User: My target is a RelE/StbE family addiction module toxin from Leptotrichia wadei.

Target sequence: MKYKVIIREKAEKQLNKLDNSIKLKIMRYIKQNLNETDNPKKFGKALRYNLKGFWRYQVENYRIIAKIEESELFILVVQINKRDKIYI

Starting nanobody: QVQLQESGGGLVQAGGSLRLSCAVSGSTDTPQLMGWYRQAPGKQREFVASISSGGSTNYRDSVKGRFTISRDNAKNTVYLQMNSLKPEDTAVYYCNAFAIDRGTGRTLVEYWGQGTQVTVSS

A model of the two together, with the target as the first chain:
């Protein structure tokens, strides 16, 4: 039972704007820890309030925001943003 | 199916130059990131250089100023120009690509070439 990671268009655009060093680290993280995982929640944290139903994963100062679709076995990566300490 | 084919490796004296090529075939999508890695016998594969779809580059500190990564979109080929080569640059050099594949619904895929040997003699 393996999840497939899908990179939504907004997340792709955000990823493409990143410096190559962090871009590589984020893509490697997704491939190694999320793609084809049988436990998509293992390294993530469930979000609350206005982001309830979403999960976040951290790579350095960046957050990967995803929705886990258990019936379809998808991890939909919807955003990749620099972590803002004011909002944490 | 995306395929990566390296060429341009060989034997060269210290101080010399080589240009590696990585031809990309089998895809209409531009990879988000392409790069070069190298692995010497008994050592871990290490990052050398990367180039994004937008042309931004990054380098391992030990090769900055000596190596230049570039791309030719018309030929769908990425190059690594290696100048001022040193014996410690001796390794198998691998081309790498990360792509978001629209044909599979935007899945993230990583591709590796088969490698090309670079040997720098003192």

Where is the site?

Model: It spans a target strand, Lys4 to Ile7, and a helical surface including Glu12 and residues from Asn20 to Lys31. All structures and binding effects here are computed, so however plausible, they remain unmeasured. Numbering is sequential along each chain, not by an antibody scheme. Each swap modifies the working design, the best nanobody so far.

User: I'm tempted to drop N58D. Would that mean missing a better binder?

Model: Yes, keep it; it is predicted to bind better. In CDR2, Asn58 rests against target Asn20, whereas Asp58 only grazes Asn20 and Ser21. These contacts don't explain the gain. N58D enters the working design.

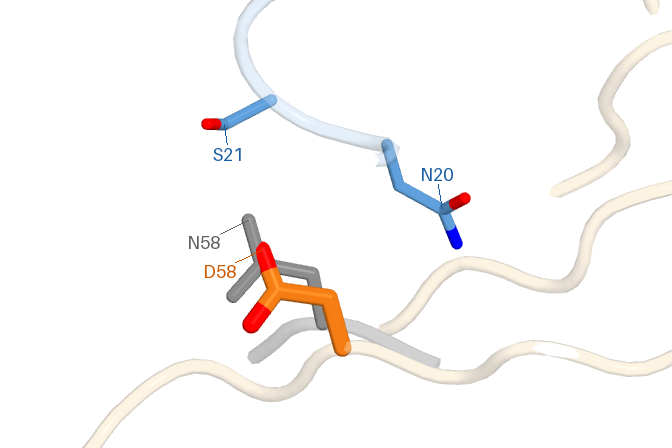
N58D beside target Asn20 and Ser21, with the old side chain gray, the new one orange and target residues blue. Dashes in these pictures mark polar contacts in a single prediction; the discussion ignores those that don't recur across predictions.

User: Is the interaction likely to be reinforced by I100L?

Model: No, it is predicted to be badly undermined. Both side chains at this CDR3 position touch target Ile7 and Glu12, so the contacts leave the loss unexplained.

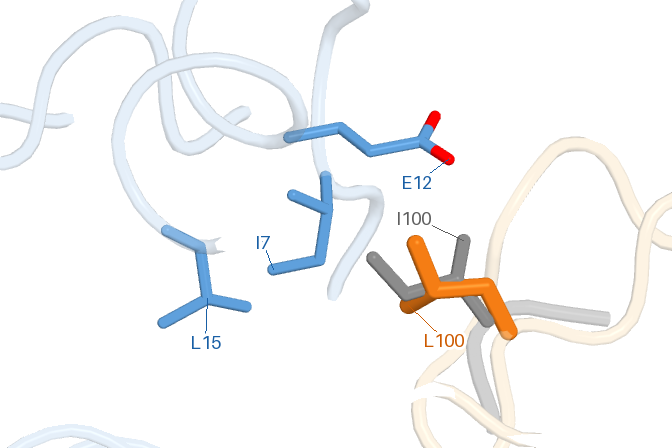
I100L near target Ile7, Glu12 and Leu15.

User: Would F98Y hurt the binder's grip?

Model: Yes, predicted binding weakens sharply. CDR3's Phe98 lies against target Leu24, Met27, Arg28 and Lys31; tyrosine keeps only Lys31. The pose shifts, and binder Tyr37 moves its hydrogen bond from target Arg28 to Lys31. The added hydroxyl may suit this largely nonpolar patch poorly.

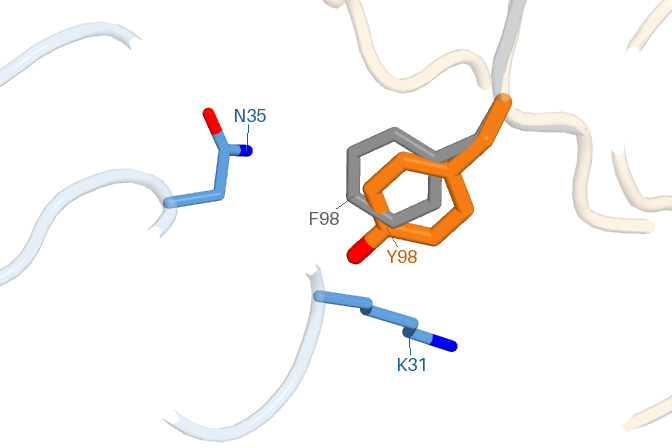
F98Y near target Lys31 and Asn35, with the old binder laid onto the new pose.

User: What happens to binding with T57Q plus R106K?

Model: It is expected to fall steeply. Binder position 57 skims target Asn20 either way. In CDR3, Lys106 retains arginine's backbone hydrogen bond to target Ile7 and salt bridge to Glu12, but loses its packing against Ile7, Arg8 and Glu9. That may matter, though neither swap is isolated.

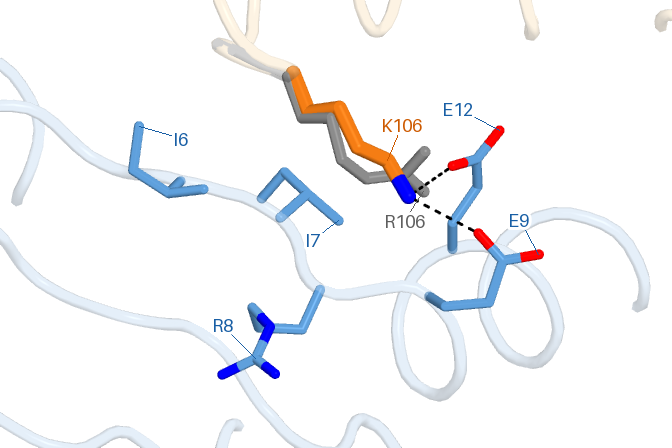
R106K beside target Ile6 through Glu9 and Glu12.

User: Assess whether E110D is likely to gain or lose affinity.

Model: It is predicted to gain. CDR3's Glu110 forms salt bridges with target Arg28 and Lys31; the shorter Asp110 keeps the Lys31 bridge and hydrogen-bonds to Asn35. The pose shifts, with binder Leu33 leaving target Asn20, Lys23 and Leu24 for Arg28. The shorter reach may favor this seating. E110D joins the working design.

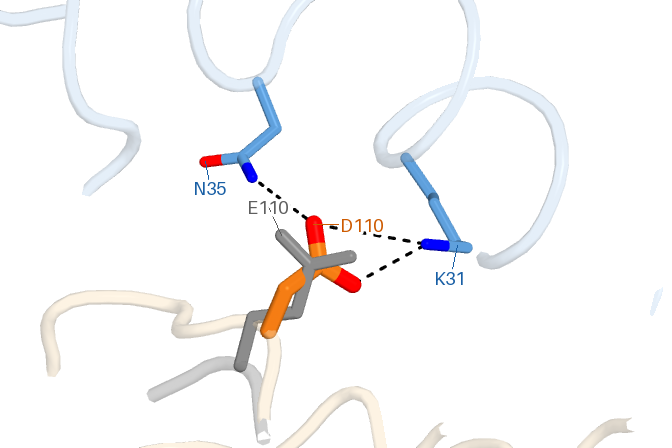
E110D near target Lys31 and Asn35, with the old binder laid onto the new pose.

User: What is the expected affinity change for L33A?

Model: A large predicted decrease. CDR1's Leu33 presses against target Met27 and Arg28, while alanine meets only Leu24 in a shifted pose. Framework residues Tyr37 and Phe47 also lose their packing against the target, suggesting that leucine's bulk supports the arrangement.

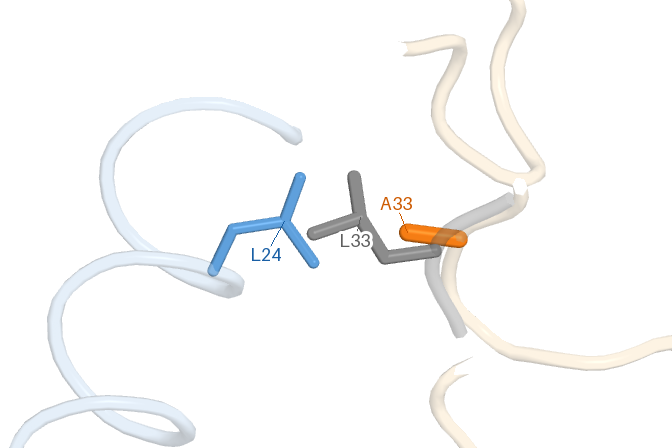
L33A near target Leu24, with the old binder laid onto the new pose.

User: Would dropping F98L from the panel mean missing a better binder?

Model: No, drop it; predicted binding declines. Binder Phe98 now covers target Met27, Ile30, Lys31 and Asn35. Leucine reaches only Lys31, and binder Asp110 loses its bond to Asn35. The broad ring probably fills this surface better.

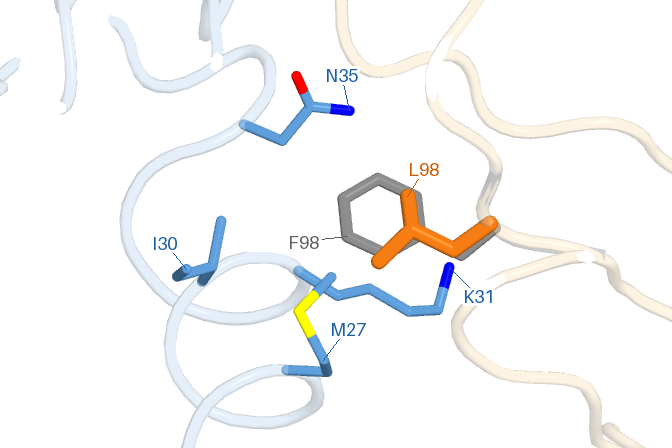
F98L among target Met27, Ile30, Lys31 and Asn35.

User: Is I100L likely to reinforce the interaction in the current working design?

Model: No, it is expected to undermine it. Leucine again preserves the contacts with target Ile7 and Glu12, and binder Leu108 even gains packing. Isoleucine's branching near the backbone might shape the loop better, but the contacts don't establish that.

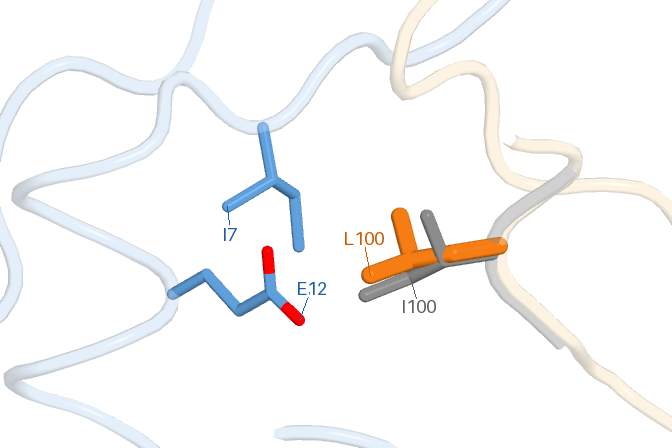
I100L beside target Ile7 and Glu12.

User: Would D58S with F98L hurt the grip?

Model: Yes, modelled binding weakens. Binder Asp58 by now forms a salt bridge with target Arg28, which serine reduces to a hydrogen bond. Binder Leu98 again holds only target Lys31. Since F98L alone is unfavorable, serine's share is unclear.

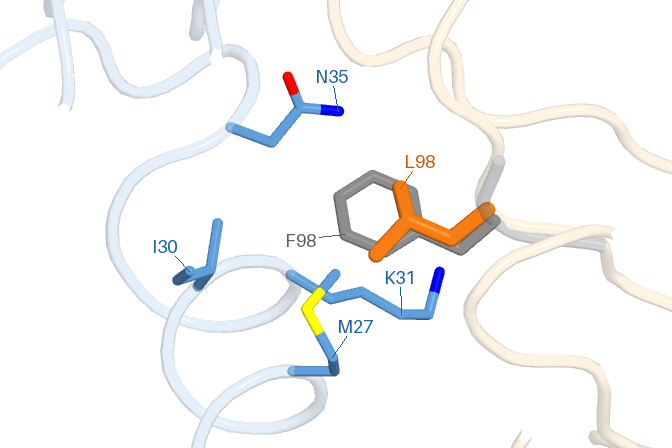
F98L with target Met27, Ile30, Lys31 and Asn35.

User: What happens to binding with L33V?

Model: It goes down in the prediction. Valine keeps target Met27 but trades Arg28 for Leu24, and binder Ser56 loses its contacts with target Asn20 and Leu24. Like alanine, valine may be too short to replace leucine.

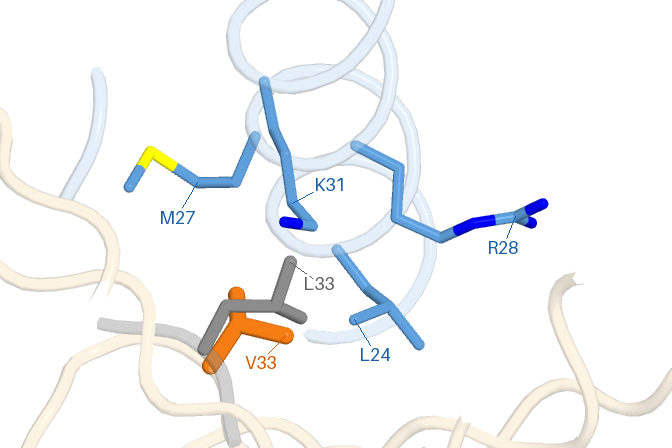
L33V near target Leu24, Met27, Arg28 and Lys31.

User: Assess whether A99I is likely to gain or lose affinity.

Model: It is predicted to lose a great deal. Neither side chain at this CDR3 position steadily touches the target. However, binder Phe98 loses target Ile30, and binder Asp110 loses target Asn35, so the extra bulk may disturb the loop.

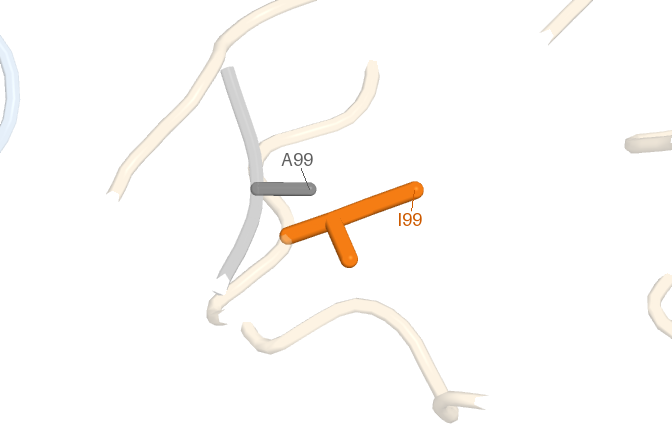
A99I, with no target residue close enough to draw.

User: What is the expected affinity change for D58L with D110E?

Model: A predicted decrease. Binder Leu58 gives up the salt bridge to target Arg28 and settles against Asn20 and Ser21. Binder Glu110 pairs with Arg28, losing the Lys31 bridge and Asn35 bond, and the pose shifts. Either swap could be responsible.

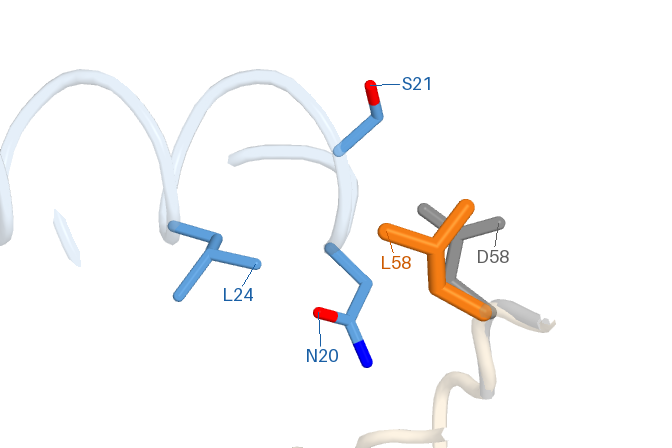
D58L near target Asn20, Ser21 and Leu24, with the old binder laid onto the new pose.

User: I'm tempted to skip T107V. Would I miss a better design?

Model: No, predicted binding is about the same. CDR3's Thr107 leans on target Lys4; the similarly shaped valine adds Ile6 without evident benefit. The working design keeps threonine.

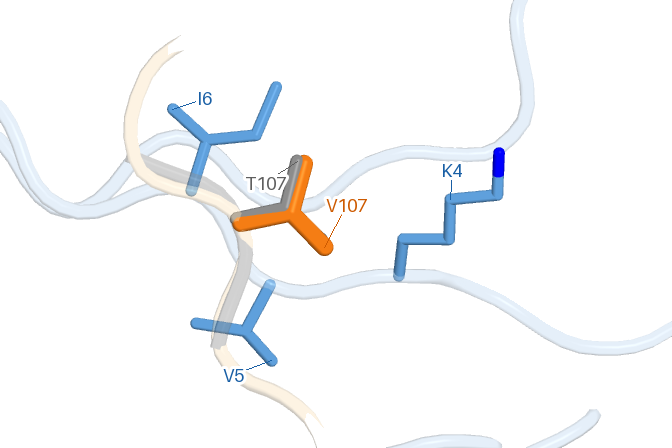
T107V beside target Lys4, Val5 and Ile6.

User: Is the interaction likely to be reinforced by G105N?

Model: No, it is expected to stay as is. Either residue at this CDR3 position merely brushes target Ile6, so the amide appears to add little. Glycine stays.

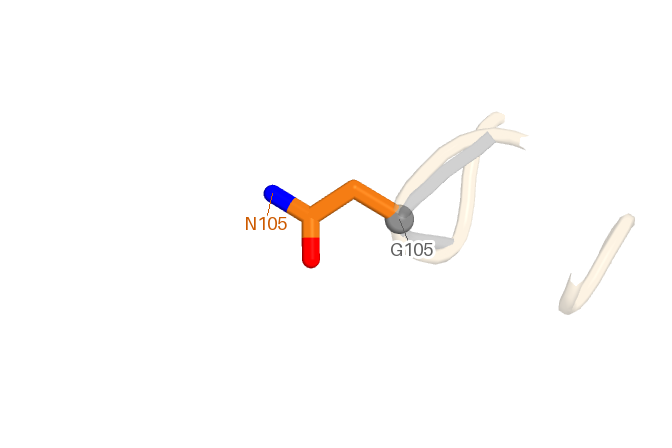
G105N, with no target residue near enough to show.

User: Would R106Q hurt the grip?

Model: Yes, severely, in the prediction. Glutamine keeps the backbone pairing with target Ile7, but loses packing against Ile7 and Glu9 and replaces the Glu12 salt bridge with a hydrogen bond. The pose also shifts, taking binder Leu33 off target Met27 and Arg28, which may contribute to the loss.

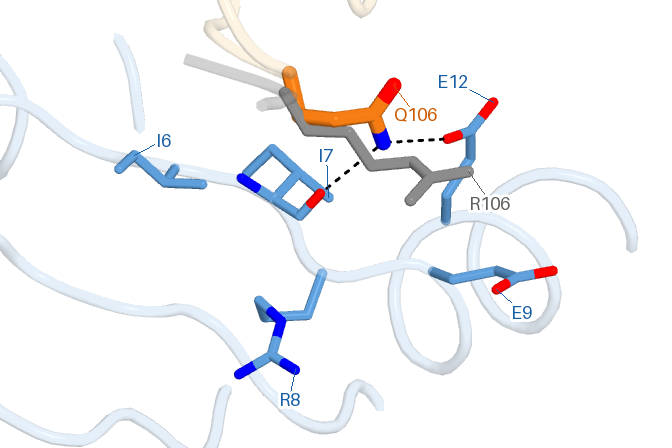
R106Q beside target Ile6 through Glu9 and Glu12.

User: What happens to binding with S52V plus S53D?

Model: It is predicted to go up. In CDR2, Ser52 touches target Leu24, while valine also nestles against Asn20 and Lys23. Binder Ser53 hardly reaches Lys23, but aspartate forms a salt bridge with it. Added packing, charge pairing or both may outweigh the contacts lost by binder Gln32 and Ser56. Both swaps enter the working design.

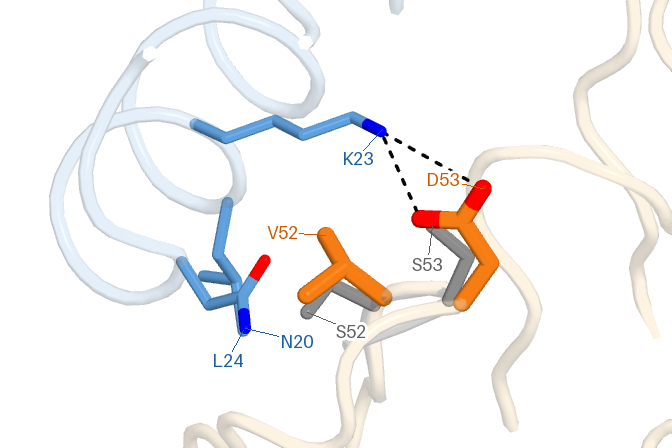
S52V and S53D near target Asn20, Lys23 and Leu24.

User: Assess whether R106Q is likely to gain or lose affinity on this design.

Model: Likely neither; predicted affinity holds. Glutamine again exchanges the salt bridge to target Glu12 for a hydrogen bond, but here it stays packed against Ile7 and the pose persists. Perhaps the altered CDR2 makes arginine's charge less important. The working design retains Arg106.

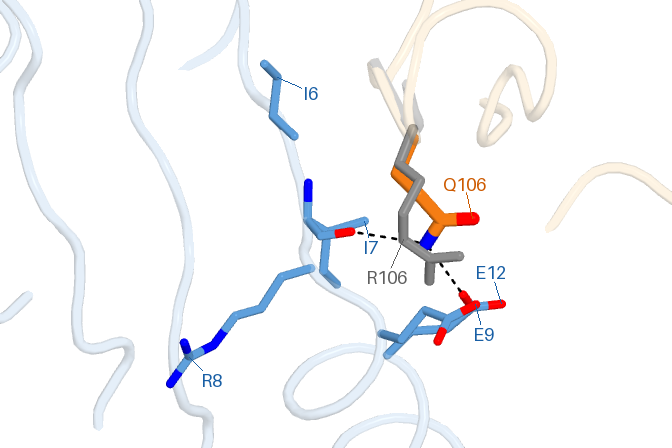
R106Q with target Ile6 through Glu9 and Glu12.

User: Which design comes out best, and what does this target want?

Model: The best carries S52V, S53D, N58D and E110D. It is predicted to bind far better than the start, with a confidently modelled interface.

Final sequence: QVQLQESGGGLVQAGGSLRLSCAVSGSTDTPQLMGWYRQAPGKQREFVASIVDGGSTDYRDSVKGRFTISRDNAKNTVYLQMNSLKPEDTAVYYCNAFAIDRGTGRTLVDYWGQGTQVTVSS

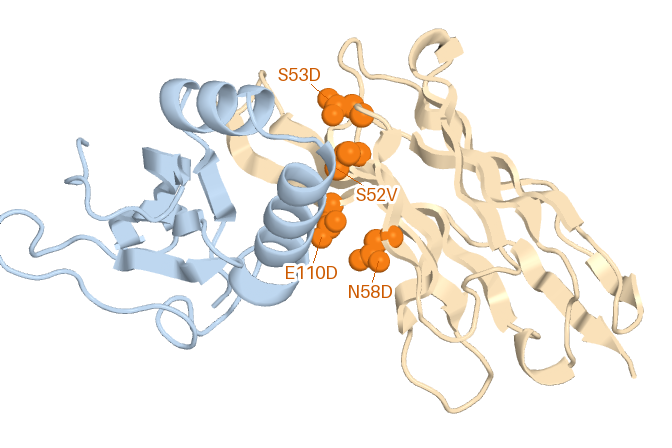
The final complex, with the target pale blue, the binder pale orange and side chains that differ from the start as orange spheres.

The predictions favor short acidic side chains facing the target's positive charges: binder Asp53 with target Lys23, Asp58 with Arg28, and Asp110 with Lys31. They also favor closely fitting nonpolar groups: binder Leu33 against target Met27 and Arg28, Phe98 across Met27, Ile30, Lys31 and Asn35, and Ile100 against Ile7. Binder Val52 adds packing around target Lys23, though its effect is not separated from that of Asp53.

Along the target's strand, binder Arg106 and Leu108 pair their backbones with Ile7 and Val5, while binder Arg102 and Arg106 meet the charge of target Glu12. Arginine is the safer choice at 106, since glutamine is tolerated only with the altered CDR2.

The predictions argue against shrinking binder Leu33, replacing Phe98 with tyrosine or leucine, enlarging Ala99 to isoleucine, or turning Ile100 into leucine. At these positions, shape appears to matter even when the chemistry is similar.